# A helical minibinder on a DUF4160 domain-containing protein

The surface covered on the target, a DUF4160 domain-containing protein from Pseudomonadota, consisted of a helix and the loops beside it. The helix mixed acidic, nonpolar and small polar side chains. One neighbouring loop presented an arginine and a histidine, and another presented glutamates and a phenylalanine.

Target sequence: MLEPLEPKAGQPIPVGEDQSVDAAPFRVVMPTISMFYGIIVALMYEDNDRHHLPHFHVRYQDFKASIAIEDGRVLAGKFPPKQLKLVQAWVELHREDLFADWTLALNGEEPFRIAPLQ

Starting sequence of the 88-residue binder: DENVEEDLREFKRLAREVRRLYKRIRRFPADSRKVRKIKREARFLYRVARKMAKKLLKSPDKEEALRYLRKLYRVIPKMLKEFLKELQ

The two are predicted to dock like this:
Amino acid sequence: MLEPLEPKAGQPIPVGEDQSVDAAPFRVVMPTISMFYGIIVALMYEDNDRHHLPHFHVRYQDFKASIAIEDGRVLAGKFPPKQLKLVQAWVELHREDLFADWTLALNGEEPFRIAPLQ
Amino acid sequence: DENVEEDLREFKRLAREVRRLYKRIRRFPADSRKVRKIKREARFLYRVARKMAKKLLKSPDKEEALRYLRKLYRVIPKMLKEFLKELQ
Repeated sequence: MLEPLEPKAGQPIPVGEDQSVDAAPFRVVMPTISMFYGIIVALMYEDNDRHHLPHFHVRYQDFKASIAIEDGRVLAGKFPPKQLKLVQAWVELHREDLFADWTLALNGEEPFRIAPLQ
Repeated sequence: DENVEEDLREFKRLAREVRRLYKRIRRFPADSRKVRKIKREARFLYRVARKMAKKLLKSPDKEEALRYLRKLYRVIPKMLKEFLKELQ
């Protein structure tokens, strides 16, 4: 890990294809912290201001939403009702884990993975 | 291992600092909405720190667990100090 990985001149960085070497020189903007039932859960470093409402991001098929950690409500975007209920159940189980990850991201540190809903 | 023992000692120092800072915040009188909000946020952050320590110190991979705990316990005192500045 510790060696710098320098992108070569004239080579574009493809989206979604070359994942084996993708992270070394560039920080992932929105690391995945959990996955369950086709739902991808991630945190975004760019929203790391203590005065913003603590939140995380979810994606399911073509749906995306921002979810408040404190009560699981949708802050932005749109999510199917069934999948939203699953996210909200998962928040109830992992709220402290989510806040720890948000705290890390707020301070520029990589969040850890959280157990999926089972 | 010698590195794991040193990391554990550092974590315990950081944990004492976190507890000390939280206790200072806890002592502020809850006589305004702003102070009550800050005290609730500090309490929640302290509970998060303690719960994560309890969980991760049970991990069979102590080296990895202490790496995550050190990260968390280095950032939490910064946030608690900012809360104290807002209270003063």

The binder met this surface with its second and third helices. Helix 2 lay against target E96, D97, F99 and A100, while helix 3 covered target A100, T103, L104 and N107 and extended to E109 and F112. Both also reached target R50.

All structures and binding outcomes here were predicted by computer, and none was measured. Each step made one or more substitutions in the parent, meaning the best design up to that point. Substitutions always refer to the binder.

## The face against the target helix

The first step was L72→S, in helix 3, where the leucine rested on target A100, T103 and L104. Predicted binding was greatly reduced, and the binder could no longer be placed reliably on the target. Serine is short and polar, so it probably left this largely nonpolar patch uncovered.

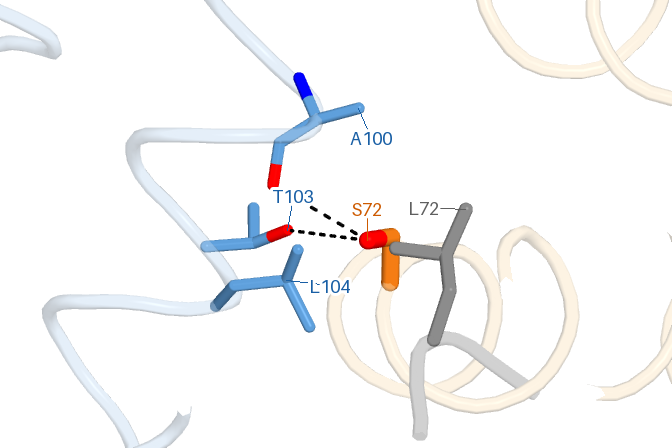
L72→S is shown near target A100, T103 and L104, with the old side chain in gray, the new one in orange and target residues in blue. Each close-up shows one of several predicted models, with close polar atoms joined by dashes; the text follows the consensus of the predictions, so the two can differ.

Next came V48→Y + K71→H. Binder V48, in helix 2, touched target F99, and binder K71, in helix 3, lay along target L104 and E109. The pair was predicted to be severely damaging, and gave no trustworthy bound structure. Tyrosine may have crowded the interface, or histidine may have lacked the reach and charge of lysine, but the effects could not be separated.

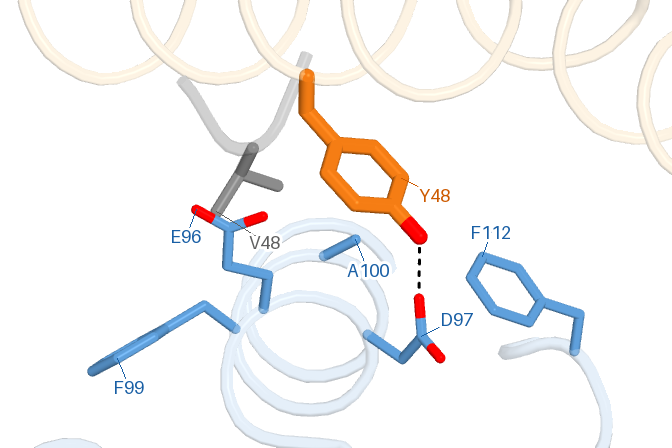
V48→Y is shown with target E96, D97, F99, A100 and F112.

L72→M put a different nonpolar side chain in place of the leucine on target A100, T103 and L104. The modelled interaction got much weaker, leaving the binder's position uncertain. Methionine is close to leucine in size but unbranched and more flexible. Together with the serine result, this suggested that the site depended on shape as well as hydrophobicity.

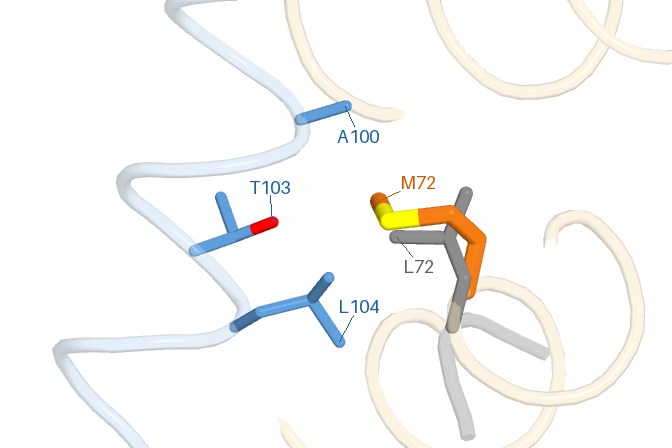
L72→M is shown beside target A100, T103 and L104.

K55→L + L72→I replaced a helix 2 lysine that formed a salt bridge with target D97, along with the same leucine on the target helix. This step was predicted to impair binding heavily, and no dependable complex emerged. Leucine cannot pair with aspartate, and isoleucine branches closer to the backbone than leucine does. Either change could have been responsible, and the starting design remained the parent.

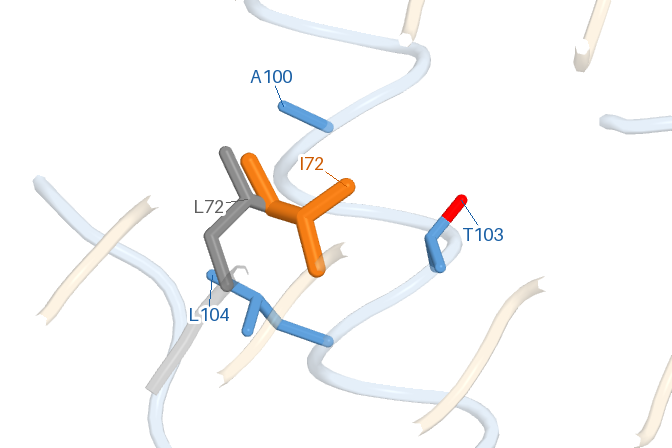
L72→I is shown with target A100, T103 and L104.

## Around the target's R50 loop

I38→L altered a helix 2 residue that had no consistent contact with the target. Predicted binding was improved, and this variant became the parent. Binder L38 only grazed target R50, but the adjacent binder K37 gained a hydrogen bond to target H51. The benefit may therefore have been indirect: leucine suits a helix better than isoleucine, and might have settled this segment against the loop.

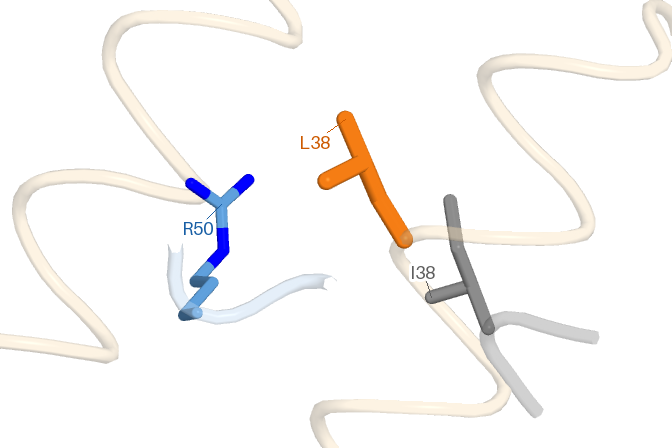
I38→L is shown near target R50.

E41→T + F83→W changed residues that both met target R50: binder E41 through a salt bridge from helix 2, and binder F83 through packing from helix 3. The modelled interaction got weaker, so the parent was kept. The binder shifted, bringing its T41 against target P54 and W102, while its W83 brushed target H52 and W102.

Elsewhere, binder L45 and M79 gained packing on the target helix, but binder K37 lost its bond to target H51, and binder M52 left target E96 and A100. The new contacts apparently did not repay the loss of the old arrangement, although neither substitution could be blamed individually.

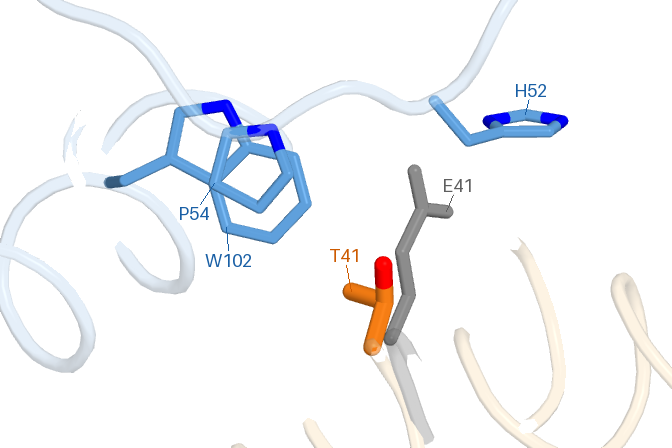
E41→T is shown with target H52, P54 and W102, with the old binder superimposed on the new pose.

## Along binder helix 3

In L72→S + K78→Y, the leucine on target A100, T103 and L104 was exchanged together with a lysine that just reached target N107. Predicted binding was sharply reduced, with no reliable placement of the binder. Serine at position 72 had already been very damaging alone and probably sufficed here, so the step said little about the tyrosine.

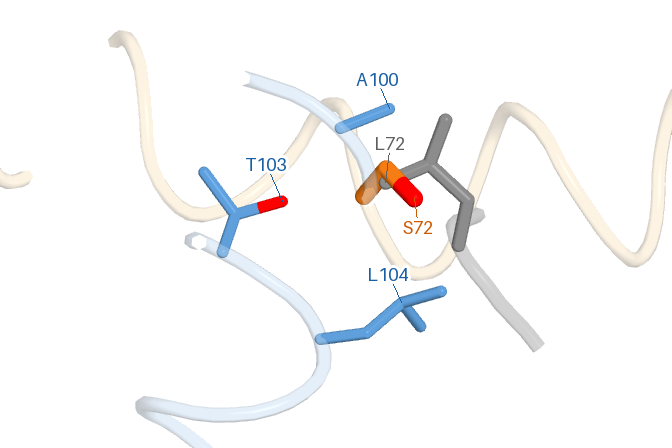
L72→S is shown next to target A100, T103 and L104.

Y68→R replaced a tyrosine that leaned on target F112. The substitution was predicted to be advantageous and was carried forward alongside I38→L. Binder R68 still lay against target F112, and binder F44 gained contact with target W102. Arginine can rest its flat, positively charged end on an aromatic ring, and that charge may also have suited a target loop carrying E109 and E110.

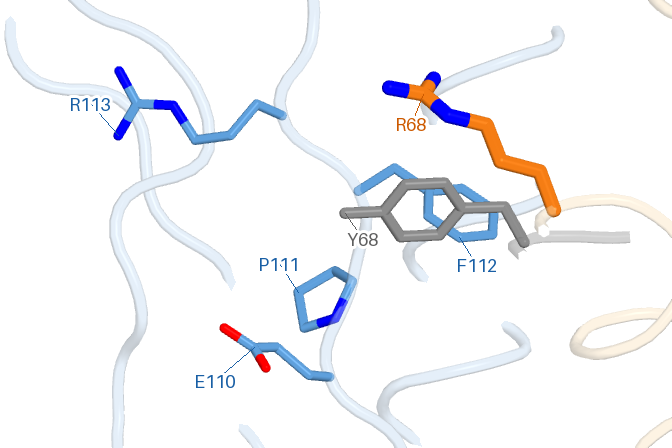
Y68→R is shown with target E110, P111, F112 and R113.

I76→L involved an isoleucine in marginal contact with target T103. It was predicted to impair binding and was not kept. The leucine touched that threonine just as lightly, and binder M79 gained packing on it. However, packing was lost between binder K37, F44 and V48 and target H51, W102 and A100, respectively. The altered branching may have changed how the binder's helices sat together. The same exchange had helped at position 38, a reminder that conservative substitutions depend on their surroundings.

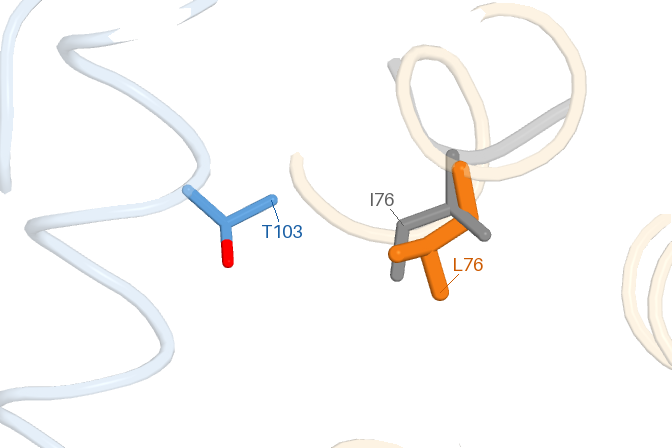
I76→L is shown beside target T103.

## Binder helix 2 and the acidic patch

V48→L + L56→Y replaced a valine that touched target F99 and A100 and a leucine with no regular target partner. The modelled interaction got stronger, and both substitutions entered the parent. Binder L48 stayed on target F99 but no longer touched A100. Binder Y56 formed a hydrogen bond to target D97, and binder M52 gained packing on the same aspartate.

Some packing disappeared, namely that of binder K37, F44 and L72 on target H51, W102 and L104, respectively. Tyrosine's long reach and terminal hydroxyl offered a plausible explanation for the net gain, but neither substitution was tested alone.

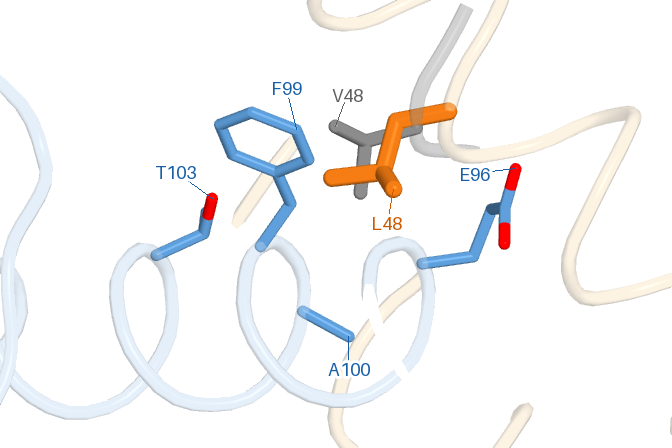
V48→L is shown with target E96, F99, A100 and T103.

M52→K + K55→R changed the methionine lying across target E96, D97 and A100 and the lysine paired with target D97. The combination was predicted to be highly damaging. Binder K52 made a salt bridge to target D97, but binder R55 found no lasting partner. The hydrogen bonds from binder Y56 to target D97 and from binder K37 to target H51 also vanished. Adding positive charge near an acidic patch seemingly could not make up for the packing and polar contacts given up.

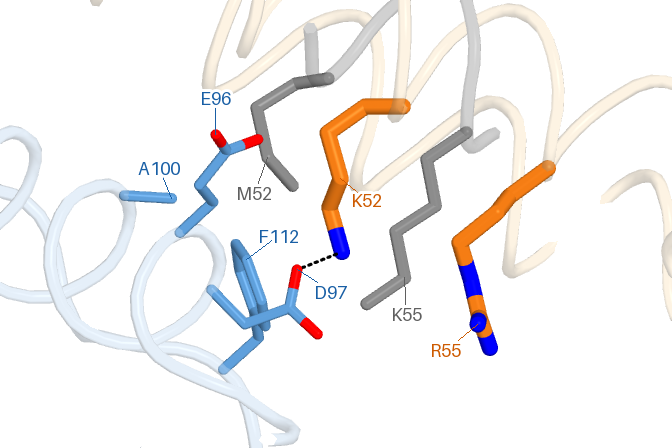
M52→K + K55→R is shown with target E96, D97, A100 and F112.

## Binder helix 1 and the surroundings of the interface

E2→P lay at the start of helix 1, where the glutamate had no stable target contact. Predicted binding was essentially unchanged, and the parent stayed. Proline made no contact either. It often disrupts helices, but probably cost little so near the end of the chain.

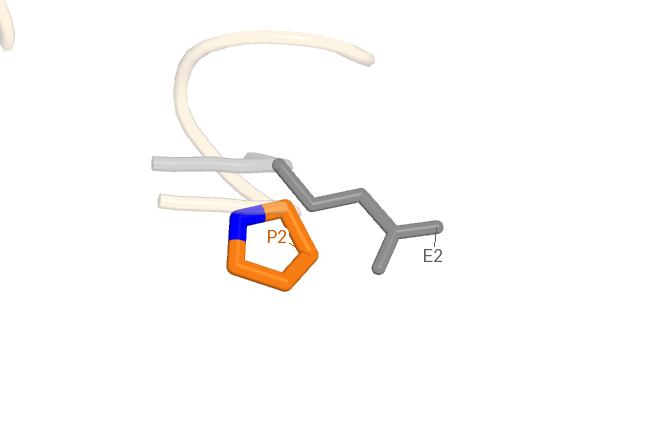
E2→P is shown, with no target residue close enough to draw.

R13→K + R20→E exchanged two helix 1 arginines, neither of which engaged the target. The pair was predicted to be tolerated, without a gain that would carry it forward. The new residues also stayed clear of the target, which likely explained why even a charge reversal mattered so little.

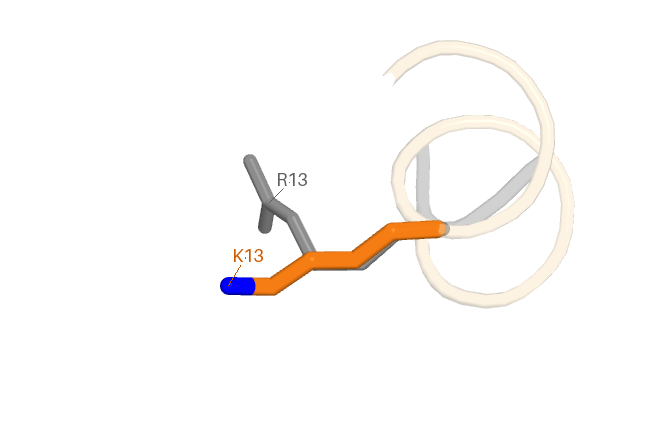
R13→K is shown without target residues, as none lay near enough.

R13→K was then made alone, at the same noncontacting position. The modelled interaction stayed about as strong as the parent's, and the substitution was not retained. Lysine preserved the charge and found no target partner. This also suggested that the preceding pair had not concealed large opposing effects.

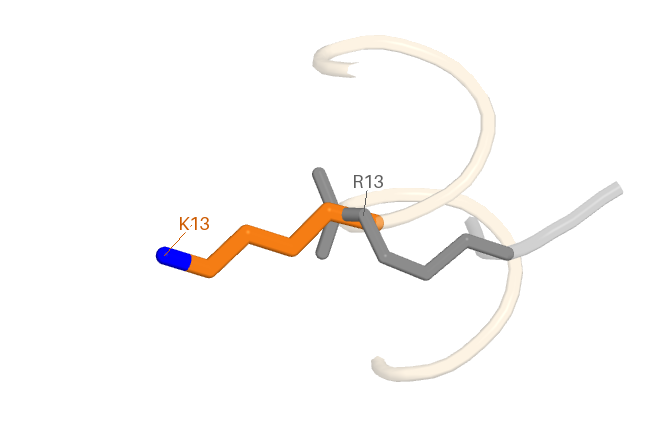
R13→K is shown, with the target too distant to be drawn.

R27→K + R70→V replaced arginines in helices 1 and 3, both without persistent target contacts. Predicted binding was about the same, so the parent was kept. Neither new residue engaged the target, yet binder M52 and Y56 lost their contacts with target D97. Those contacts may thus have been dispensable, which cautioned against crediting the earlier gain to the tyrosine's hydrogen bond.

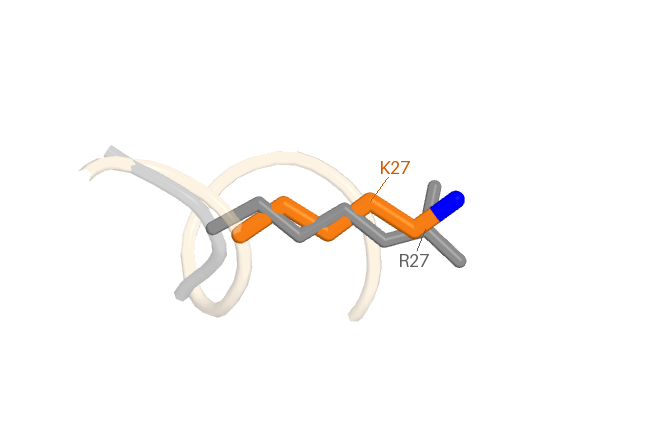
R27→K is shown, with no target residue within drawing range.

## Target N107 and the adjoining loop

R68→D + V75→S changed two helix 3 residues. In this parent, the arginine lay on target F112 and hydrogen-bonded to the backbone of target R113, while the valine touched target L104 and N107. Predicted binding was reduced. Binder D68 kept the contact with target F112 but lacked the backbone bond, and binder S75 traded packing for a hydrogen bond to target N107.

Binder K78 gained a salt bridge to target E109 as binder K71 lost its packing there. Binder M79 reached target T103, while binder M52 and Y56 let go of target D97. A negative charge near the loop's glutamates, or poorer cover of target L104, could have explained the decline.

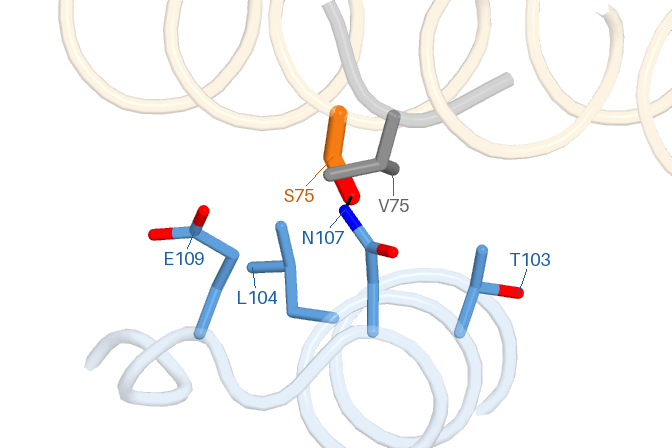
V75→S is shown with target T103, L104, N107 and E109.

## The interface as a whole

The best design carried I38→L + V48→L + L56→Y + Y68→R, and its predicted binding was greatly improved over the start.

Final sequence: DENVEEDLREFKRLAREVRRLYKRIRRFPADSRKVRKLKREARFLYRLARKMAKKYLKSPDKEEALRRLRKLYRVIPKMLKEFLKELQ

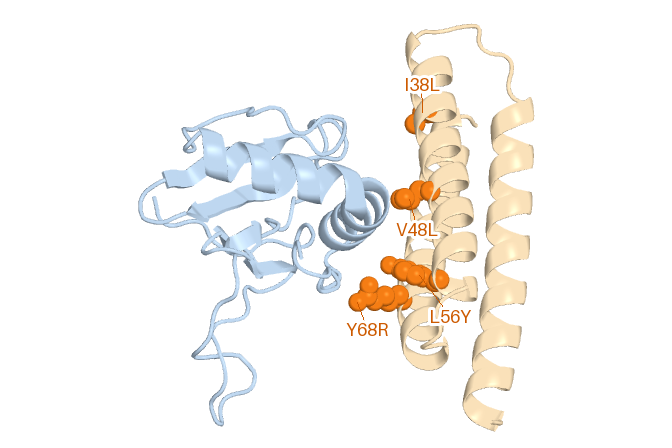
The whole final complex is shown with the target in pale blue, the binder in pale orange and side chains that differ from the start as orange spheres.

The predictions favored a nonpolar centre against the target helix. The clearest preference was for leucine at binder position 72, over target A100 and T103. Around it, binder F44 and L48 covered target F99, binder M52 spanned target E96, D97 and A100, and binder V75 met target L104 and N107. These neighbours were never varied alone, so their individual importance was less certain.

At the edges, the favored design offered complementary charges and hydrogen bonds. Binder E41 and E86 paired with target R50, with binder F83 packed alongside, and binder K37 bonded to target H51. Binder K55 and Y56 met target D97, while binder R68 and K71 engaged the target's F112 loop. Within the binder, single substitutions favored arginine over tyrosine at 68, leucine over isoleucine at 38, and isoleucine over leucine at 76. The helix 1 positions tested made little difference.

The predictions argued against shrinking or reshaping binder L72. On the weaker evidence of paired substitutions, they also discouraged tyrosine at 48, lysine at 52, an acid at 68, a small polar residue at 75, and giving up the salt bridges to target R50 and D97.